Interviewer: The target is a cyclase from Actinomycetes: MALPPGTSATVEISAPPGFVLDAIADVEKYPRWAHATAAVTVRSYEGDGWPDNVEFTVTGGPLKDTYTVDYDWDVNEDGTGAVTYALVSSELLSALDGRFDLRSRDEGRSTELTHSLSLDVTVPVLGLLKRRVERSLVTAFVEQLRTYVEARTRTRGQA

The starting binder is a nanobody, numbered sequentially: QVQLVESGGGLAKPGGSLRLSCVATGTILLILFMGWYRQAPGKDRELVAEIEITGRITYADSVKGRFTISRDDAKNAVYLQMSDLKSEDTAVYYCNIVAITRRGGGHYMGEYWGQGTRVTVSS

Computed backbone of the complex, before any changes:
Amino acid sequence: MALPPGTSATVEISAPPGFVLDAIADVEKYPRWAHATAAVTVRSYEGDGWPDNVEFTVTGGPLKDTYTVDYDWDVNEDGTGAVTYALVSSELLSALDGRFDLRSRDEGRSTELTHSLSLDVTVPVLGLLKRRVERSLVTAFVEQLRTYVEARTRTRGQA
Amino acid sequence: QVQLVESGGGLAKPGGSLRLSCVATGTILLILFMGWYRQAPGKDRELVAEIEITGRITYADSVKGRFTISRDDAKNAVYLQMSDLKSEDTAVYYCNIVAITRRGGGHYMGEYWGQGTRVTVSS
């Protein structure tokens, strides 16, 4: 098992790991809750239906960037485990490696989610700036995911 | 090459308002952070407000409720609306971005600063 990439953020989400994992895997819904994600296309699936190769389009000002990643799903039936992704192609990035770690908490009623990320562009980036950007991205992702999942969990609990 | 041009500074009375503007030009491909810092005489430069590509906005505690940051994506511009100005807001205000730019046949991630615009609040 490789060490997690560079910069990470951890949150507790008031939902079972399976709900959190499903939200992570439902990548085509990201434009609804992951700010700056404009579009997502699943280009291929693994044999069990998990997204394998995924194309993301991100906006930040007047330009858009499109990149593709490959996912690896090392998860259990209860939704715990690890998910990794790595850059396949990008116009802007030369490297992107990410990881989600999902652990069960509160007798399975909540999830401890850690997201880790490392990125580069073709000209080497100074470490402090790189870590600042990476921290912003991981923190926003886990916060926005938590908000999205918890709102949906309350709705399902009321049905 | 990236250039940031600030404008809108000047003299204000306590309780008054000013609107700062910053326009970014050059070989910018993707803006990750946009914001404002300030430096008062004899003090260190401090963050005033920042917008991240993720949509997160951060304000210094001293300006919350009085200042509003906004951006105009079509113009590559960031604004700071300053209201209820106080003497402690006197400083040089600097525009700041973190962006991916085209450089030497490749892509570079860099931090860029404007030259500053002076704000003076006095009775």

Designer: The structures and binding effects, however plausible, are computed rather than measured.

Interviewer: What happens to predicted affinity when L30H+G55E is introduced into the binder?

Designer: It falls sharply, so the starting design remains the parent. Leu30, in CDR1, lies against target Gly60 and Leu92, whereas histidine meets target Lys64 instead. In CDR2, Glu55 adds a hydrogen bond to target His35, but binder Leu29, Asn76 and Ile100 lose contacts. The new bond apparently cannot offset the lost packing.

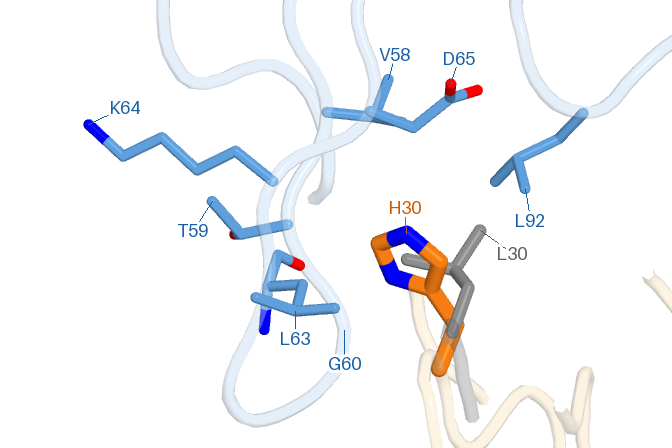
L30H near target Gly60, Lys64 and Leu92, with the old side chain gray, the new one orange and target residues blue. Dashes in these pictures mark polar contacts in a single prediction; some don't hold up in repeat predictions, and the text doesn't count them.

Interviewer: Tell me if L30G+Y108I compromises binding.

Designer: Yes, it is predicted to, and the parent stays. Gly30 has no side chain to hold the target, and neighboring Ile31 loses its backbone hydrogen bond to target Gly60. In CDR3, Ile108 trades tyrosine's contact with target Val123 for Pro124 and Leu126. Loosening CDR1 may be the greater cost.

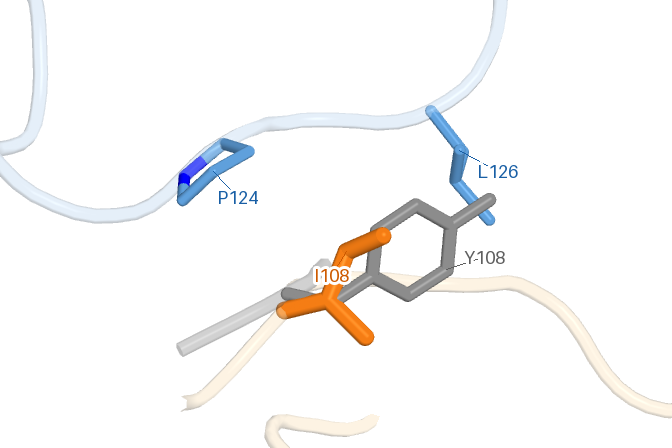
Y108I beside target Pro124 and Leu126, with the old binder laid onto the new pose.

Interviewer: Is the E50G+I53R variant worse at binding than the parent?

Designer: Yes, far worse in the prediction, so it is dropped. These CDR2 substitutions remove Glu50's salt bridge to target Arg132 and put a long, charged side chain where Ile53 meets target Thr59 and Gly60. Either could hurt, but the variant's placement is too uncertain to read new contacts.

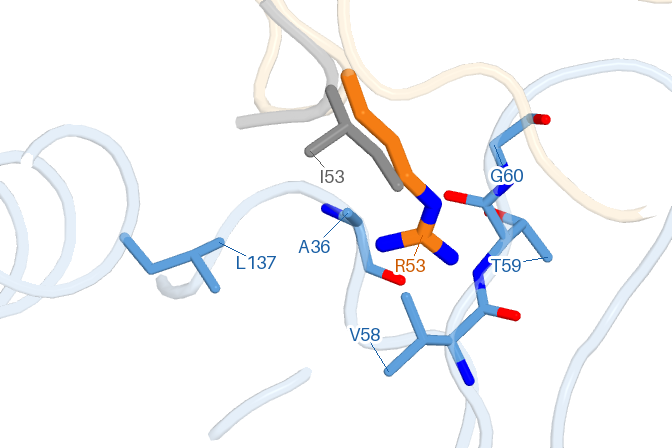
I53R near target Thr59 and Gly60, with the variant laid onto the parent's pose.

Interviewer: Does N96F+Y108P bind less or more avidly than the parent?

Designer: Much less avidly, as modelled, and we keep the parent. In CDR3, Asn96 only grazes target Arg132, and phenylalanine finds no lasting partner. Pro108 still touches target Val123, but binder His107 loses hydrogen bonds to the backbone of target Leu92, Thr122 and Val123. Proline's rigid ring may distort the loop that makes them.

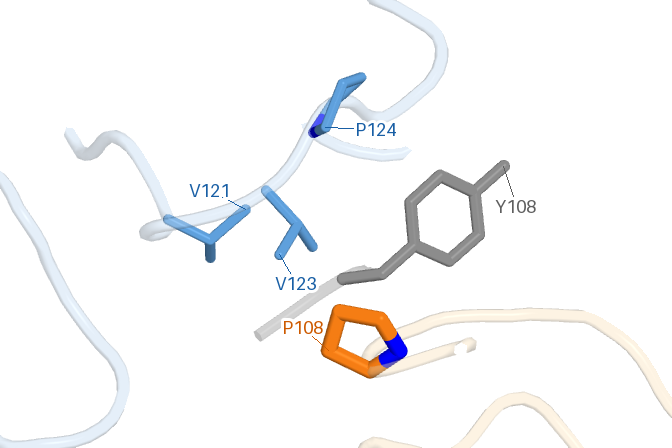
Y108P beside target Val121, Val123 and Pro124.

Interviewer: I'm thinking about I31S+F33W. Worth it?

Designer: Probably not; binding is predicted to fall steeply, so the parent stands. In CDR1, Ser31 keeps the backbone bond to target Gly60. Phe33 rests on Arg132, Val133 and Ser136 of a target helix, and tryptophan swaps Ser136 for Leu129. Binder Leu32, Val98 and Ile100 lose hydrophobic contacts, perhaps because the larger ring displaces them.

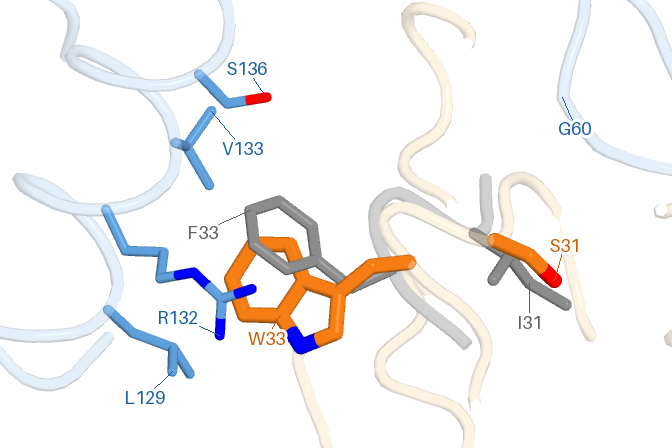
I31S+F33W with target Gly60, Leu129, Arg132, Val133 and Ser136.

Interviewer: Evaluate L30V+L32E: better binder, worse binder, or equivalent?

Designer: A far worse predicted binder, which we discard. No reliable docking emerges, so the new contacts are unknown. Valine keeps position 30 hydrophobic, while glutamate puts a charge where CDR1's Leu32 meets target Val133. Burying an unpaired charge is costly, which makes Glu32 my suspect.

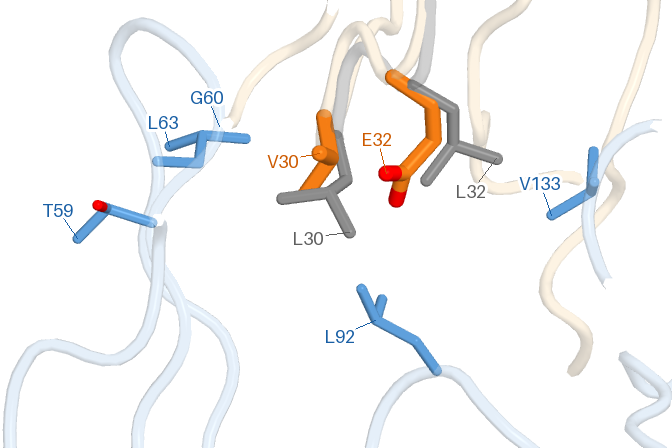
L30V+L32E near target Gly60, Leu92 and Val133, with the variant laid onto the parent's pose.

Interviewer: What does E52Y+T54H do to affinity?

Designer: Predicted affinity drops a long way, and the parent is unchanged. In CDR2, Tyr52 touches target Ser136 but lacks glutamate's hydrogen bond to it. His54 keeps threonine's contacts with target Ala140 and Gln144 and adds a backbone bond to His35, but leaves Leu137. Two rings may fit poorly against this helix.

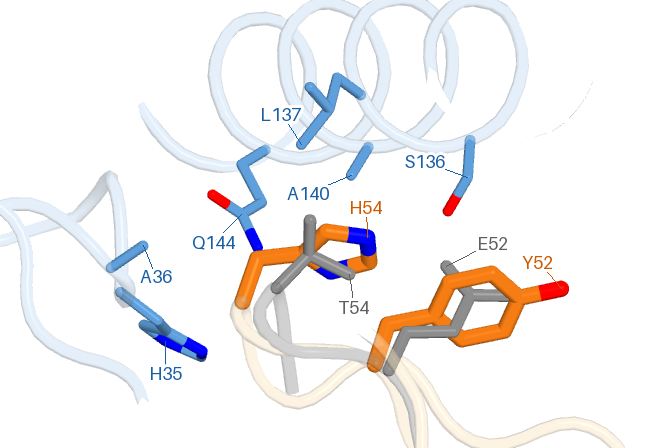
E52Y+T54H with target His35, Ser136, Leu137, Ala140 and Gln144.

Interviewer: Does E50Q+Y108R compromise binding?

Designer: No, predicted binding is intact, though no better, so the parent stays. Gln50 replaces the salt bridge to target Arg132 with a hydrogen bond. Arg108 lies against target Val123 as tyrosine does, presumably through its hydrocarbon stem. Neither the charge at 50 nor the ring at 108 seems essential.

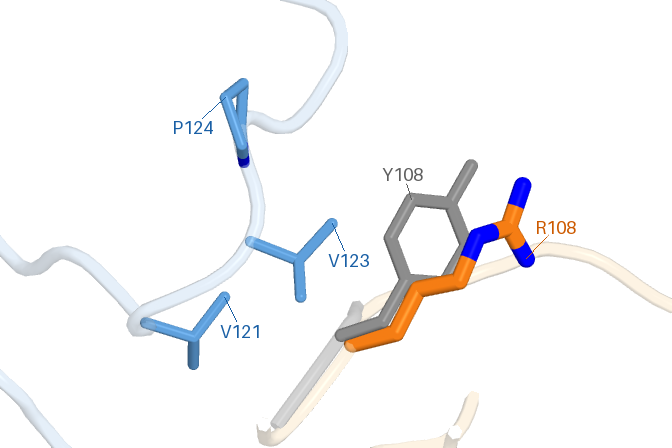
Y108R beside target Val121, Val123 and Pro124.

Interviewer: Is G106L+H107N worse at binding than the parent?

Designer: No, it's predicted to be better, and it becomes the parent. In CDR3, Gly106 only brushes target Thr122, whereas leucine settles against Thr122 and Val123. Asn107 gives up histidine's packing against target Leu92 but keeps the hydrogen bonds to target Glu91, Leu92, Thr122 and Val123. Added packing beside a preserved polar network plausibly explains the gain, though the substitutions aren't separated.

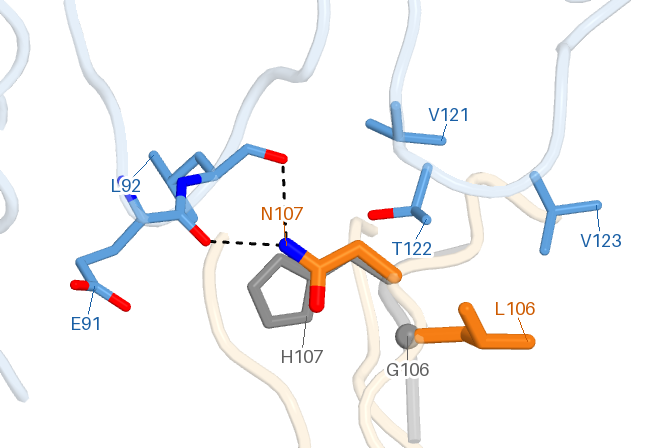
G106L+H107N with target Glu91, Leu92, Thr122 and Val123.

Interviewer: And L30R+N107V: less avid or more?

Designer: Far less avid in the model, so it isn't kept. Val107 touches target Val123 but loses all of asparagine's hydrogen bonds. Arg30 leaves target Leu92 and bonds to the backbone of Thr59 and Gly61, bringing its positive charge close to target Lys64. Repulsion and lost bonds probably both contribute.

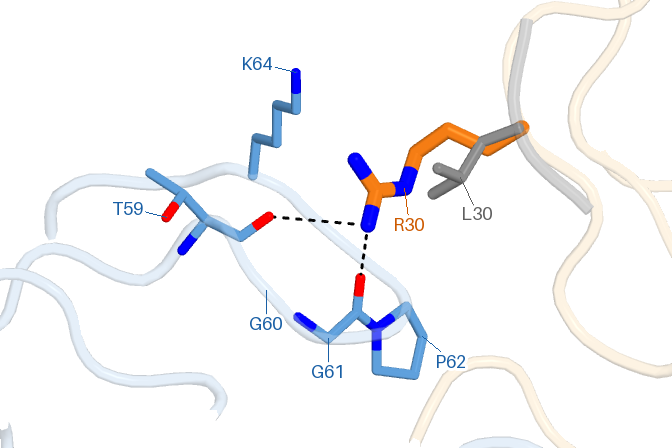
L30R near target Thr59, Gly61 and Lys64, with the old binder laid onto the new pose.

Interviewer: Would L106H+N107W be worth it?

Designer: Probably not; a large loss of binding is predicted, and the parent stands. His106 makes no steady contact in place of leucine's, and Trp107 merely skims target Leu63 and Val123, with the hydrogen bonds gone. This stretch of CDR3 appears to lose its grip.

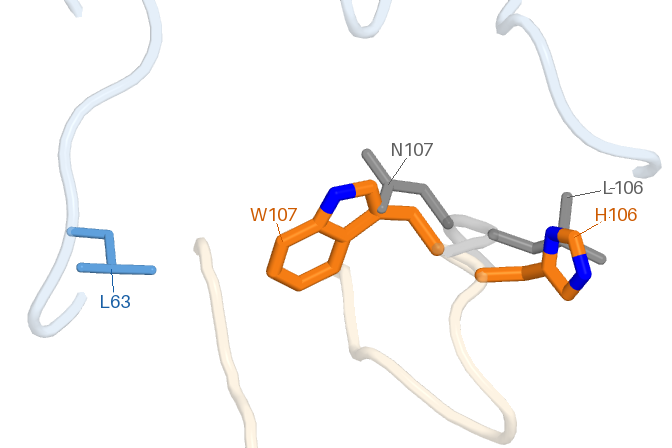
L106H+N107W with target Leu63, the old binder laid onto the new pose.

Interviewer: Evaluate L29I+N107W: better, worse, or equivalent?

Designer: Much worse for predicted binding, so we drop it. In CDR1, Leu29 touches target Leu92, while isoleucine only grazes target Gly61, Pro62 and Leu63. Trp107 now lies against target Glu91 and Leu92 and bonds to Glu91's backbone, but loses the bonds to Leu92, Thr122 and Val123. Tryptophan may be too bulky to bridge both target loops.

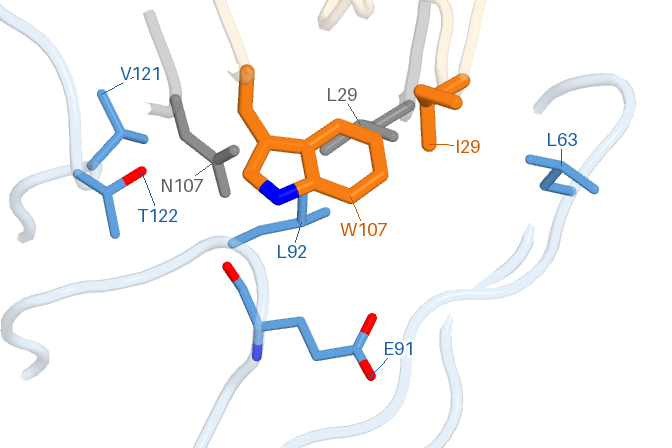
L29I+N107W with target Leu63, Glu91, Leu92 and Thr122.

Interviewer: What happens to affinity with L29W+F33Y?

Designer: The computed affinity falls sharply, leaving the parent in place. Trp29 keeps target Leu92 and adds Leu63, and Tyr33 gains hydrogen bonds to target Ser136 and the backbone of Arg132. Binder Ile53, Thr54 and Asn107 each lose a contact, but others appear, so the contacts don't explain so large a drop.

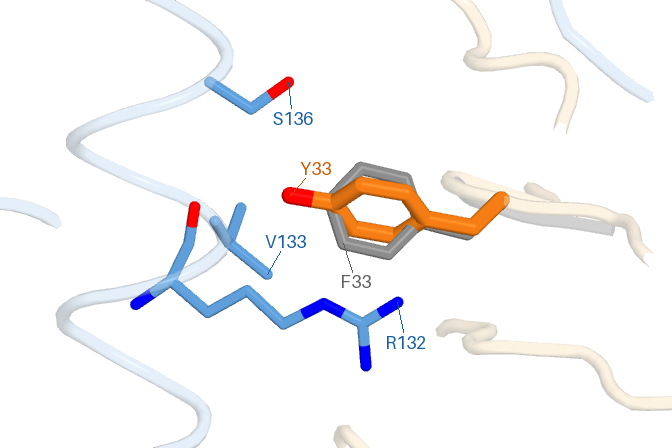
F33Y against target Arg132, Val133 and Ser136.

Interviewer: Tell me whether I53F+N107A compromises binding.

Designer: Yes, predicted binding suffers, and the parent stays. Phe53 keeps target Ala36 and trades Gly60 for Val58 and Leu137. Ala107 touches target Leu92 and still bonds to Thr122 and Val123 through its own backbone. It has no polar side chain to bond with the backbone of target Glu91 and Leu92, a likely cost.

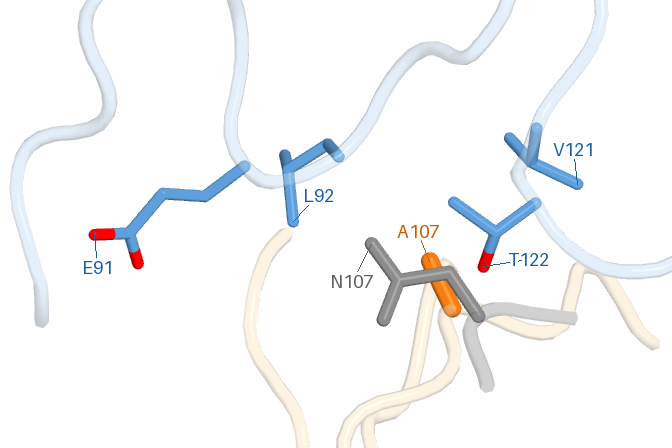
N107A near target Glu91, Leu92 and Thr122.

Interviewer: Does F33W+Y108H bind worse than the parent?

Designer: Yes, worse by prediction, so it isn't carried forward. His108 preserves the contact with target Val123, while Trp33 again loses target Ser136. Every variant with a larger ring at 33 has fared worse, suggesting phenylalanine suits this helix, though each carries another substitution.

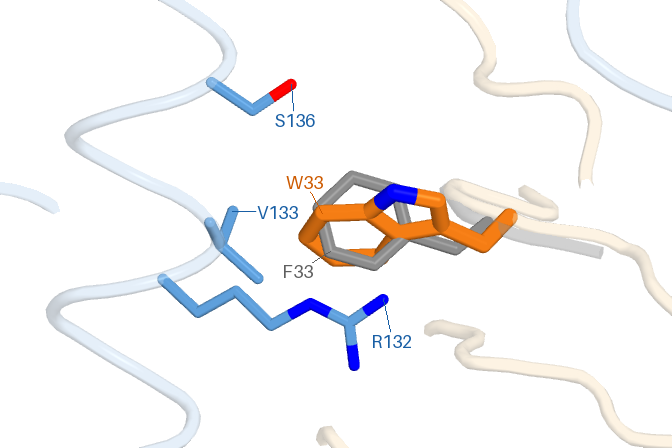
F33W against target Arg132, Val133 and Ser136.

Interviewer: Does L32F+M109L bind less or more avidly?

Designer: More avidly, according to the prediction, and it is the new parent. Phe32 keeps leucine's contact with target Val133, offering a broader hydrophobic face. In CDR3, Leu109 retains methionine's contacts with target Val125 and Val133 and exchanges Val121 for Leu129. The pair may fit this nonpolar patch more snugly, but neither can be credited alone.

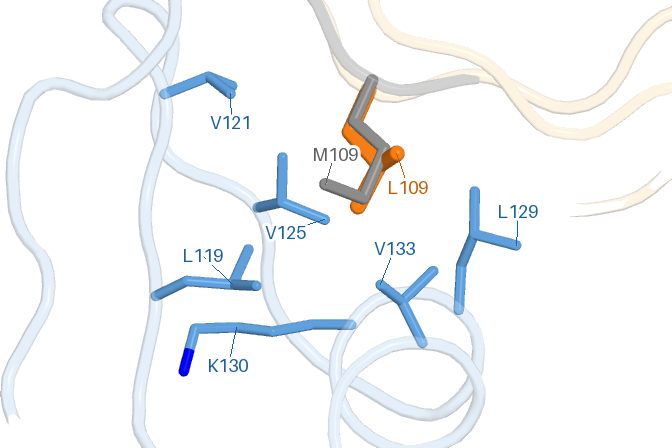
M109L among target Val121, Val125, Leu129 and Val133.

Interviewer: Is L30V+G110T worth making?

Designer: Not for binding; little change is expected, and the parent remains. Val30 keeps leucine's contacts with target Gly60 and Leu92, and Thr110 in CDR3, like glycine, only brushes target Leu129. Valine's acceptability here supports the suspicion that Glu32 drives the earlier L30V+L32E loss.

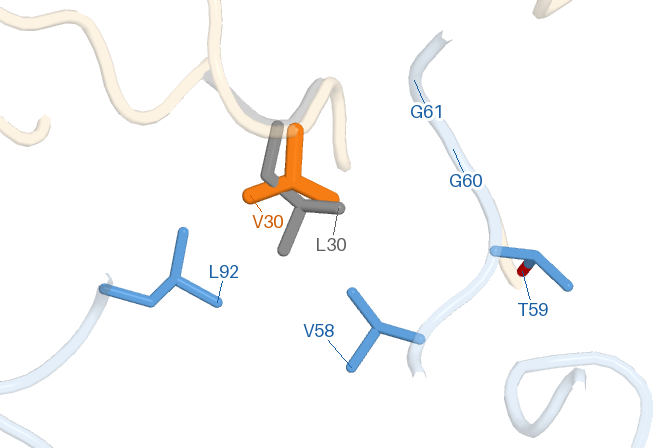
L30V near target Gly60 and Leu92.

Interviewer: Which design comes out best overall?

Designer: The one carrying G106L+H107N and L32F+M109L, predicted to bind far better than the start, with a confidently modelled interface: QVQLVESGGGLAKPGGSLRLSCVATGTILLIFFMGWYRQAPGKDRELVAEIEITGRITYADSVKGRFTISRDDAKNAVYLQMSDLKSEDTAVYYCNIVAITRRGGLNYLGEYWGQGTRVTVSS

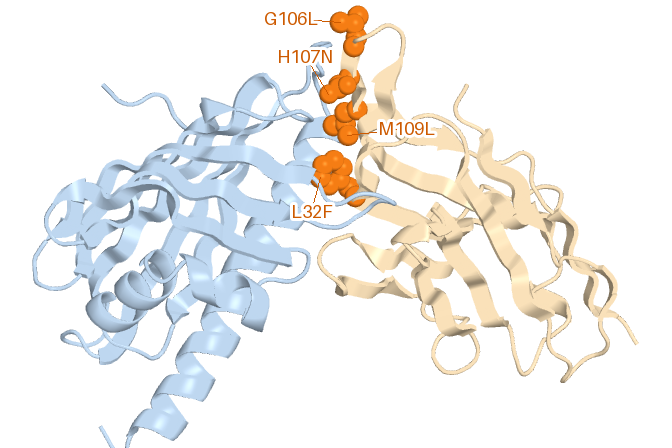
The final complex, with the target pale blue, the binder pale orange and side chains that differ from the start as orange spheres.

Interviewer: What does this target want from a binder?

Designer: The predictions favor hydrophobic packing held in register by backbone hydrogen bonds, though paired substitutions make each preference an inference. On the target helix around Leu129 and Val133, they favor binder Phe32, Phe33 and Leu109, supported by Val98. Binder Glu50 and Glu111 pair with target Arg132, with glutamine tolerated at 50, while binder Glu52 and Thr54 hold the helix from Ser136 to Gln144.

Near target Gly60 and Leu92, they favor binder Leu29, leucine or valine at 30, Ile53, and the backbone bond from position 31. In CDR3, they favor Leu106 against target Thr122 and Val123, beside a compact hydrogen-bonding side chain at 107, such as asparagine, that reaches the backbone of target Glu91 and Leu92. Binder position 108 seems more forgiving.

The predictions argue against glycine, histidine or arginine at binder position 30, a charge at 32 or 53, larger rings at 33, rings at 52 and 54 together, valine, alanine or tryptophan at 107, and proline at 108.